Student: How can a small protein complement a site that mixes exposed strand backbone, hydrophobic side chains and charged arginines? The target is a LAGLIDADG homing endonuclease domain-containing protein, and the binder is a 64-residue minibinder.

The target sequence is: MIVADGSTIEWLAMPGTKPEGAEPTTLAYLAGMIDGDGYITITRSCRAGRLYHSPQVGIAGTRPEPHRLAASIWGGAINRYVPKDPSHRPQFQWCRTGAGAATVIQAIFPYLLLKIDQAMLALELWEHLEFGRCEDPFPWFSPDYDPVAYREVLRAEAIELNQSRNRVGKKAAGRLLDGRTWDQMPEVRHVG

The starting binder is: MERRIQRVTLKFKVGDEEVEVEVEIDLSNESEEENEKEQEKIREKYGDAGFEAFQSAYSMLLYL

The predicted pose of the binder on its target:
């Protein structure tokens, strides 16, 4: 089945300000946005027959305000998806890739509740890339070590986690898990 | 095998110029190499801005 509909995606790069200047409450809010309507993954590209891997983090949604807030801290790109059918709402995405993604993930990591495993995989990839030249194998590994295969395993695990969570979340939208209402919840507390 | 192809117009800037290019993005699992080749063609023609625009669009469509 082809789902192509002639929609437009506008990509806008935005400069950031200061990642280390964000308040903990802002970081916790954005971690909640990433947990709920975002993603953490590992991207792949191919150049001259070589595979390259990079961490990626983003937020999706129909409201621009969380995307602008994230971009004001870390820069990056905001995509605006404009459906061909004008009766459908536009959607927004903010994301970072590479070193910028690692910076975001490290900053919000203490506040994540749901995508902790994806974040750990993305940061493990980034640490591997910082220690090893991702284009060249480390000589301290055995001759049978294949660092590209290792990165492919990390990526496959991140994709598996995202596919399962996305599918369940969409089917459960609008339903409380145990039937309780918000008036039964305790006062808001800081995660940490 | 069901294919999940989305045809979209990418809008981005290269320098001061606004570029519009129509692309097909295949969201199926077995299409990774074809998407990677298409992304590289975009990069060759439009530079890093095109590469990043394509990659961001792919992620957006995948995680909508």
């Amino acid at each position: 089945m082809i789902v192509a509909d002639g929609s437009t995606i506008e990509w806008l790069a935005m400069p950031g300000t200061k990642p280390e200047g964000a308040e903990p409450t802002t970081l916790a809010y954005l971690a909640g946005m990433i947990d709920g309507d975002g993603y953490i993954t590992i991207t792949r590209s191919c150049r001259a027959g070589r595979l390259y891997h990079s961490p990626q983090v983003g937020i999706a949604g129909t409201r621009p305000e969380p995307h602008r807030l994230a971009a004001s801290i870390w820069g990056g790109a905001i995509n605006r998806y404009v459906p061909k059918d004008p009766s459908h709402r536009p959607q927004f995405q903010w994301c970072r890739t590479g070193a910028g993604a690692a910076t975001v993930i490290q900053a919000i990591f203490p506040y994540l509740l749901l995508k902790i495993d994806q974040a750990m995989l993305a940061l493990e990839l980034w640490e591997h890339l910082e220690f090893g030249r991702c284009e060249d194998p480390f000589p301290w590994f055995s001759p049978d070590y294949d660092p590209v295969a290792y990165r492919e395993v990390l990526r496959a695990e991140a994709i598996e986690l995202n596919q399962s969570r996305n599918r369940v979340g969409k089917k459960a939208a609008g339903r409380l898990l145990d039937g309780r209402t918000w008036d039964q919840m305790p006062e808001v507390r800081h995660v940490g | 095998m069901e294919r999940r192809i989305q045809r979209v117009t990418l809008k981005f800037k290269v320098g001061d110029e606004e570029v519009e290019v129509e692309v097909e993005i295949d969201l199926s699992n077995e299409s990774e190499e074809e998407n990677e080749k298409e992304q590289e063609k975009i990069r060759e023609k439009y530079g890093d801005a095109g590469f990043e625009a394509f990659q961001s669009a792919y992620s957006m469509l995948l995680y909508l």

Tutor: It has to cover nonpolar surface while giving polar groups partners for the water they lose. All structures and binding effects here are computed predictions, not measurements. Each step is compared with the baseline, the best design so far. Residues are the binder's unless we assign them to the target.

Student: What comes of Val8 to Phe with Lys41 to Glu? Val8, on the first strand, touches target Ser7 and Ile9; Lys41, on the first helix, has no steady partner.

Tutor: This scores above the start and becomes the baseline. Phe8 rests against target Ile9, as does Leu10 now. The ring may cover that hydrophobic patch better, though neither replacement is tested alone.

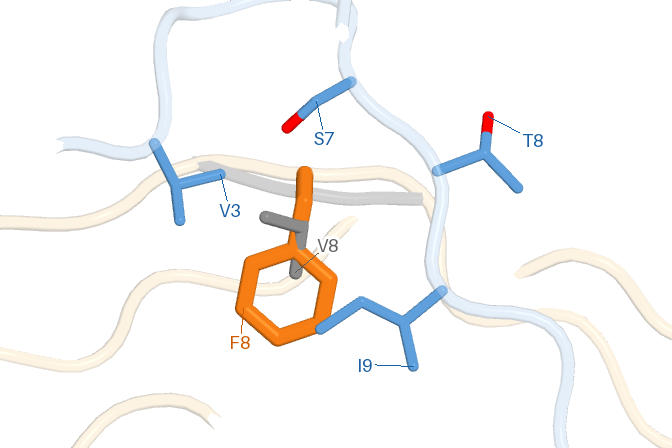
Val8 to Phe near target Ser7 and Ile9, with the old side chain gray, the new one orange and target residues blue. Throughout, dashed lines are the polar contacts of just the one model drawn; the text counts only contacts that most of the models share.

Student: And Ala53 to Tyr with Met60 to Ile, on the second helix? Ala53 touches target Trp11, while Met60 lies against target Asn79, Tyr81, Gln91, Phe92 and Gln93.

Tutor: The pair scores far below the baseline, with no reliable bound arrangement. Tyrosine could crowd the tryptophan, or branched isoleucine could fit methionine's space poorly.

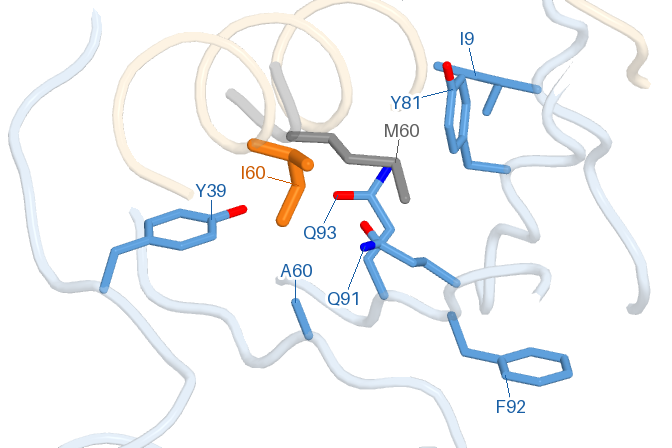
Met60 to Ile among target Tyr81, Gln91, Phe92 and Gln93.

Student: What about Ala53 to Val with Gln55 to Val? The old residues meet target Trp11 and Thr43, respectively.

Tutor: That scores far below the baseline, and the binder cannot be placed with confidence. Valine branches close to the backbone, so two of them may destabilize this helix.

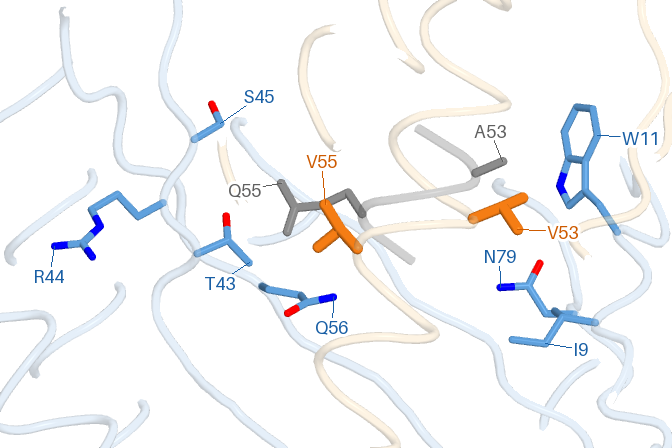
Gln55 to Val and Ala53 to Val near target Trp11 and Thr43.

Student: Next is Leu10 to Tyr with Met60 to Gln. Leu10 touches target Ile9, and Met60 sits in its pocket by target Phe92.

Tutor: It scores far below the baseline, leaving no trustworthy contacts to inspect. Both replacements add polarity at packing positions, and either might be responsible.

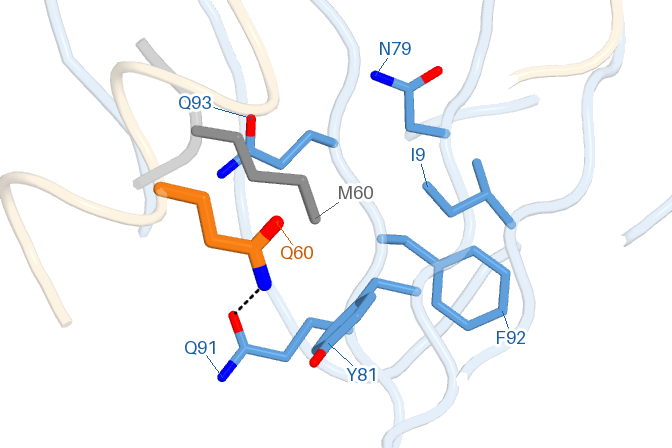
Met60 to Gln beside target Asn79, Tyr81, Phe92 and Gln93.

Student: How does Ala57 to Val fare? This second-helix alanine lies against target Ile9.

Tutor: It scores far below the baseline. Valine still touches target Ile9, but the binder shifts. Some contacts appear elsewhere, while Ser56 loses hydrogen bonds to target Trp11 and Asn79. There is probably room here only for a very small side chain.

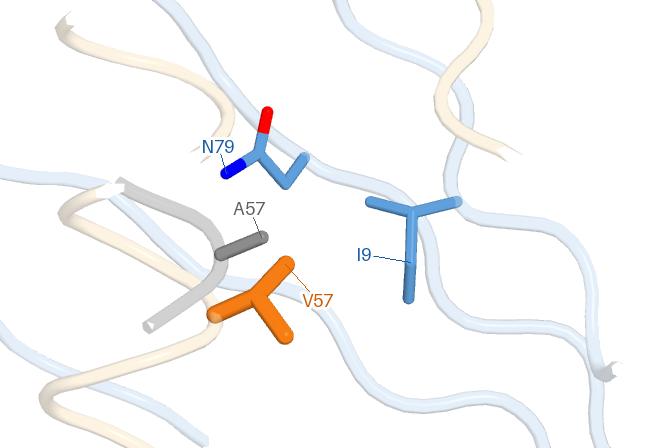
Ala57 to Val beside target Ile9 and Asn79.

Student: Consider Leu10 to Lys with Tyr63 to Ala. Leu10 meets target Ile9; Tyr63, on the second helix, touches target Tyr39 and hydrogen-bonds to target Thr41 and Asn162.

Tutor: This step scores far below the baseline, without a dependable complex. Losing the ring and hydroxyl could explain it, as could putting a charge beside isoleucine.

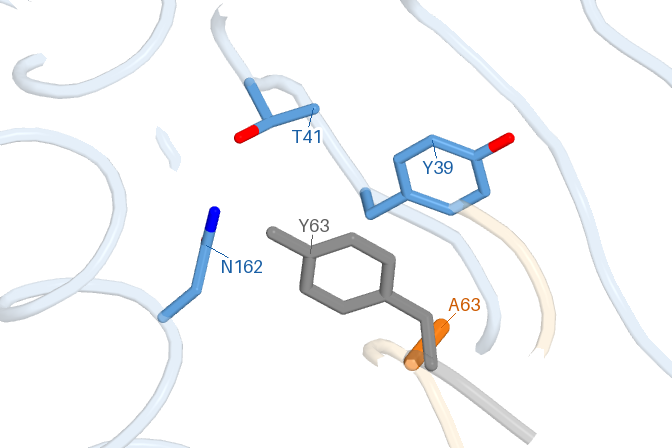
Tyr63 to Ala, laid onto the earlier design's pose, near target Tyr39, Thr41 and Asn162.

Student: And Glu22 to Pro with Glu40 to Asp? Glu22, on the second strand, makes no lasting target contact; Glu40, on the first helix, touches target Arg47.

Tutor: Together they score above the baseline, and both are carried forward. Asp40 only grazes target Cys46, Arg47 and Ala48, and Pro22 has no steady partner, so the contacts do not explain the gain.

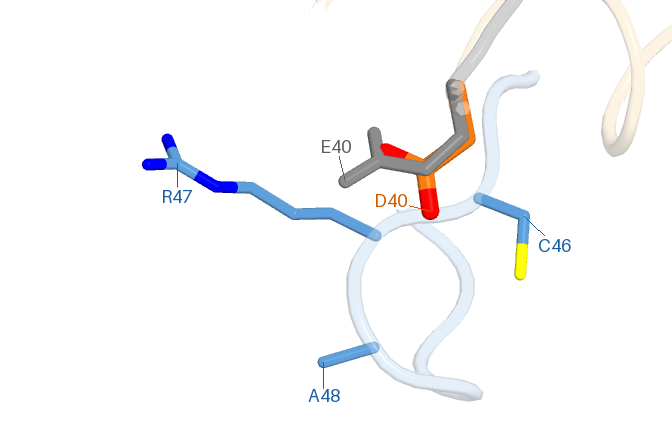
Glu40 to Asp near target Cys46, Arg47 and Ala48.

Student: What of Glu32 to Ile with Ser56 to Asn? Glu32, on the first helix, forms salt bridges with target Arg44 and Arg155. Ser56 hydrogen-bonds to target Trp11 and, through backbone, to target Asn79 and Gln93.

Tutor: The variant scores far below the baseline, and its placement is uncertain. Isoleucine cannot form salt bridges, and asparagine may be too large for serine's network; the effects cannot be separated.

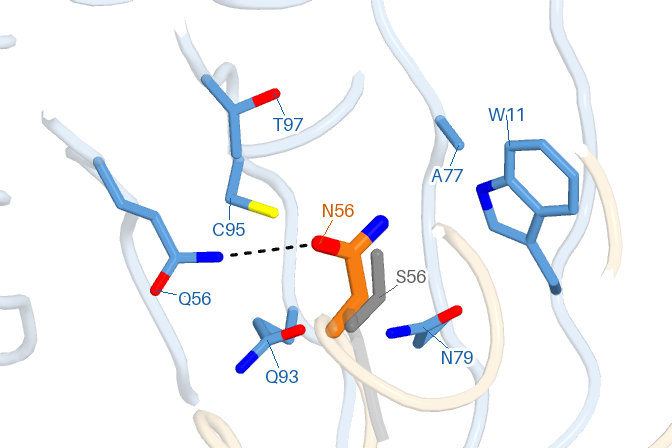
Ser56 to Asn among target Trp11, Asn79 and Gln93.

Student: Then Phe12 to Leu, on the first strand, with Ala53 to Gly? Both old residues touch target Trp11.

Tutor: They score far below the baseline, and no convincing complex emerges. Smaller side chains may leave the tryptophan poorly covered, and glycine may also loosen the helix.

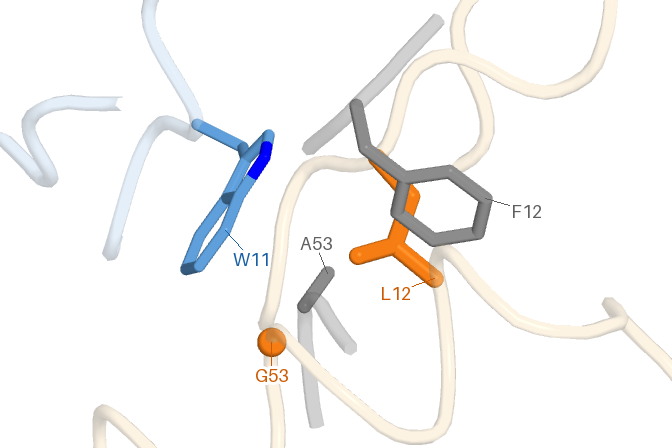
Ala53 to Gly and Phe12 to Leu around target Trp11.

Student: How about Phe8 to Asn with Glu32 to Ala? Phe8 now touches target Val3 and Ile9, and Glu32 pairs with the two target arginines.

Tutor: That scores far below the baseline, with the binding geometry unresolved. It removes a hydrophobic ring and a complementary charge together, and either loss could matter.

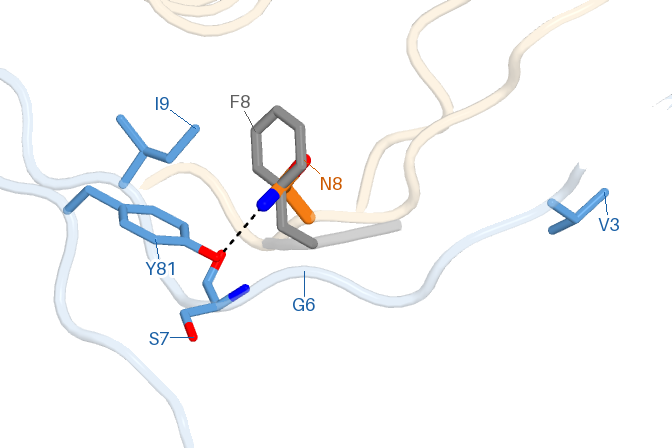
Phe8 to Asn near target Val3, Ser7 and Ile9.

Student: What does Phe51 to His do? The phenylalanine, on the second helix, rests on target Ser45.

Tutor: It scores above the baseline and is kept. His51 hardly reaches that serine, but Asp40 now touches target Cys46 and hydrogen-bonds to the backbone of target Ala48. The benefit may be indirect, with a smaller ring letting the first helix settle.

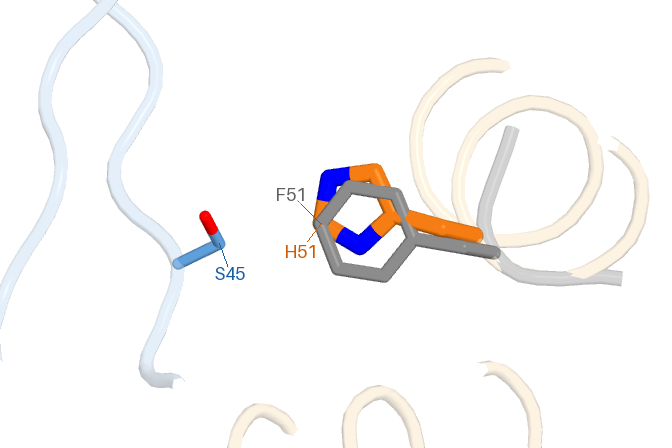
Phe51 to His beside target Ser45.

Student: And Glu36 to Leu with Leu64 to Gln? Glu36, on the first helix, forms a salt bridge with target Arg44; Leu64, at the chain's end, touches target Met1 and Ala60.

Tutor: The combination scores below the baseline. Leu36 lies against target Arg44, Ser45 and Cys46, while Gln64 just brushes target Gln91. The new packing apparently fails to offset the lost charge pair and terminal contacts.

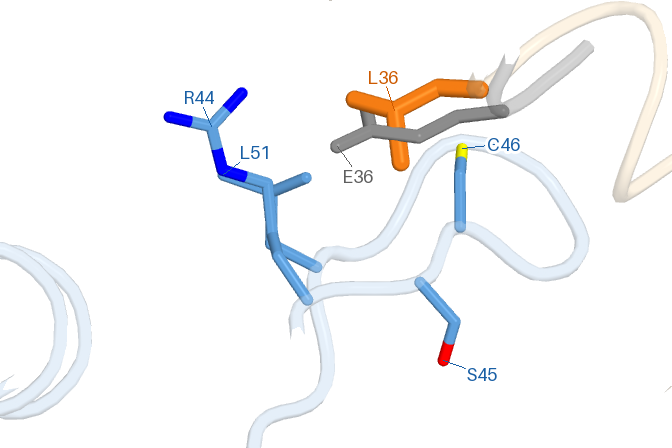
Glu36 to Leu near target Arg44, Ser45 and Cys46.

Student: What about Glu36 to Leu alone, at that same bridge to target Arg44?

Tutor: This also scores below the baseline. Leucine touches target Arg44 and Ser45, but the bridge is gone, and Asp40 and Ser56 each lose a hydrogen bond. An acid seems to suit this arginine better than a hydrocarbon does.

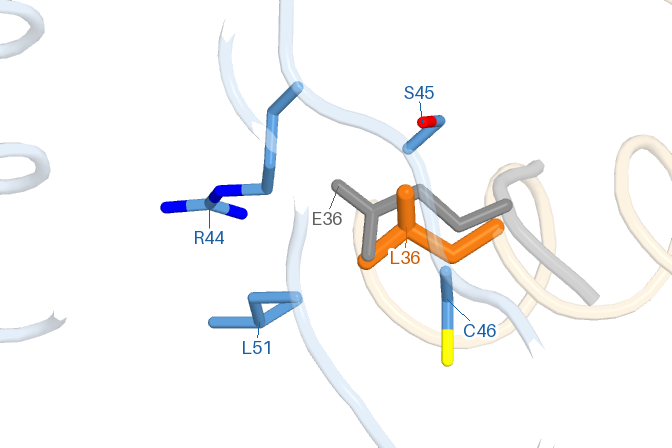
Glu36 to Leu beside target Arg44, Ser45 and Leu51.

Student: Take Ser31 to Gly with Arg43 to Tyr. Ser31, in a loop, has no regular target contact; Arg43, on the first helix, touches the similarly charged target Arg47.

Tutor: It scores about level with the baseline, so neither replacement is kept. Tyr43 lies against target Arg47 and Ala48, and Gln39 gains contacts. Removing a likely repulsion brings no net gain, which the contacts leave unexplained.

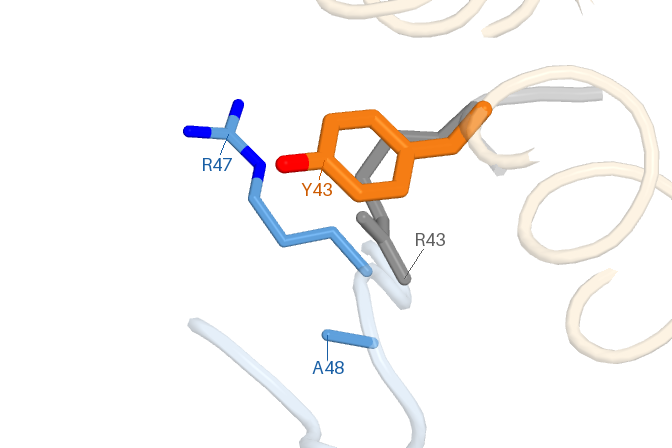
Arg43 to Tyr beside target Arg47 and Ala48.

Student: And Met60 to Leu? The methionine now reaches target Met1, Ile9, Asn79, Gln91, Phe92 and Gln93.

Tutor: Leucine scores below the baseline, retaining only target Met1 and Gln93 as partners. Hydrophobicity alone seems insufficient: methionine's flexible, unbranched chain probably reaches where leucine cannot.

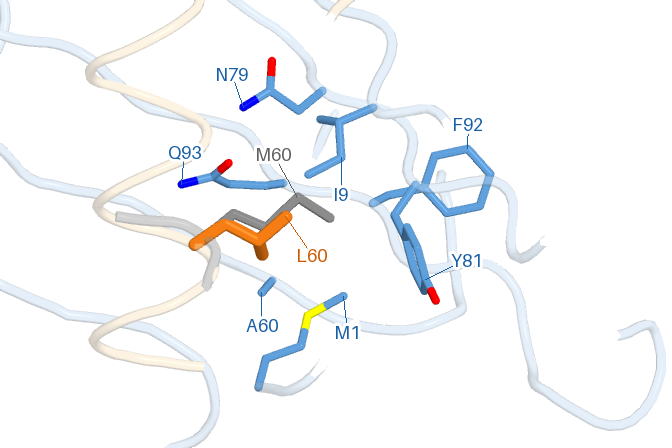
Met60 to Leu among target Met1, Ile9, Phe92 and Gln93.

Student: What happens with Gln55 to His and Tyr63 to His? Gln55 touches target Thr43; Tyr63 meets target Tyr39 and Asn162 and hydrogen-bonds to target Thr41.

Tutor: The pair scores far below the baseline. His55 gains a hydrogen bond to target Thr43, but His63 loses the one to target Thr41 and no longer reaches target Asn162. The shorter side chain at 63 is a plausible cause, though not an isolated one.

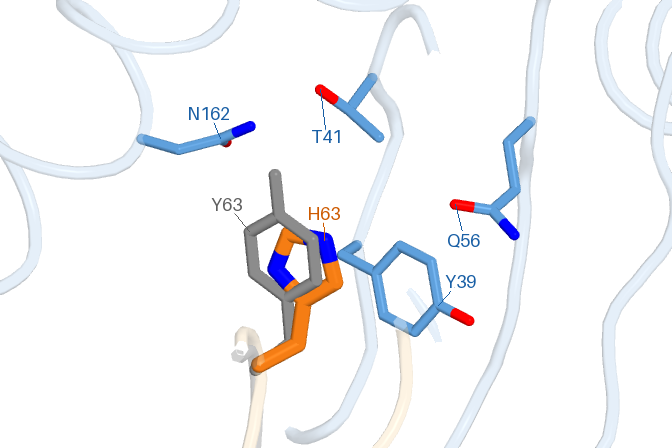
Tyr63 to His near target Tyr39, Thr41 and Asn162.

Student: Which design is best overall?

Tutor: The one carrying Val8 to Phe, Glu22 to Pro, Glu40 to Asp, Lys41 to Glu and Phe51 to His. It scores far above the start, with a confidently predicted interface.

Its sequence is: MERRIQRFTLKFKVGDEEVEVPVEIDLSNESEEENEKEQDEIREKYGDAGHEAFQSAYSMLLYL

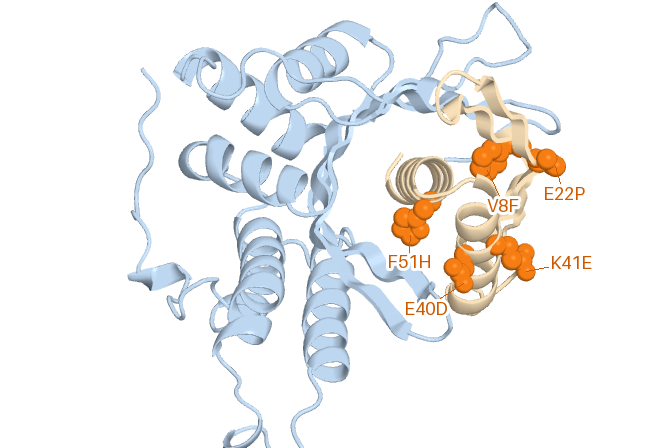
The whole final complex, with the target pale blue, the binder pale orange and side chains that differ from the start as orange spheres.

Student: So what does this target want from a binder?

Tutor: The predictions favor a strand whose backbone, at Thr9 and Lys11, pairs with target Ser7, Ile9 and Trp11. Beside it, aromatic Phe8 covers target Val3 and Ile9, and Phe12 covers target Trp11.

On the second helix, they favor small residues at 53, 56 and 57, flexible methionine at 60, and tyrosine's reach and hydroxyl at 63. On the first, they favor acids at 32 and 36 facing the target arginines, with Asp40 accepting a backbone hydrogen bond. At 51, histidine does better than phenylalanine.

They disfavor extra bulk at 57, branching at 60 and trading the charge at 36 for leucine. Those lessons and the one at 51 rest on single replacements; the others come from paired replacements or modelled contacts and are less certain.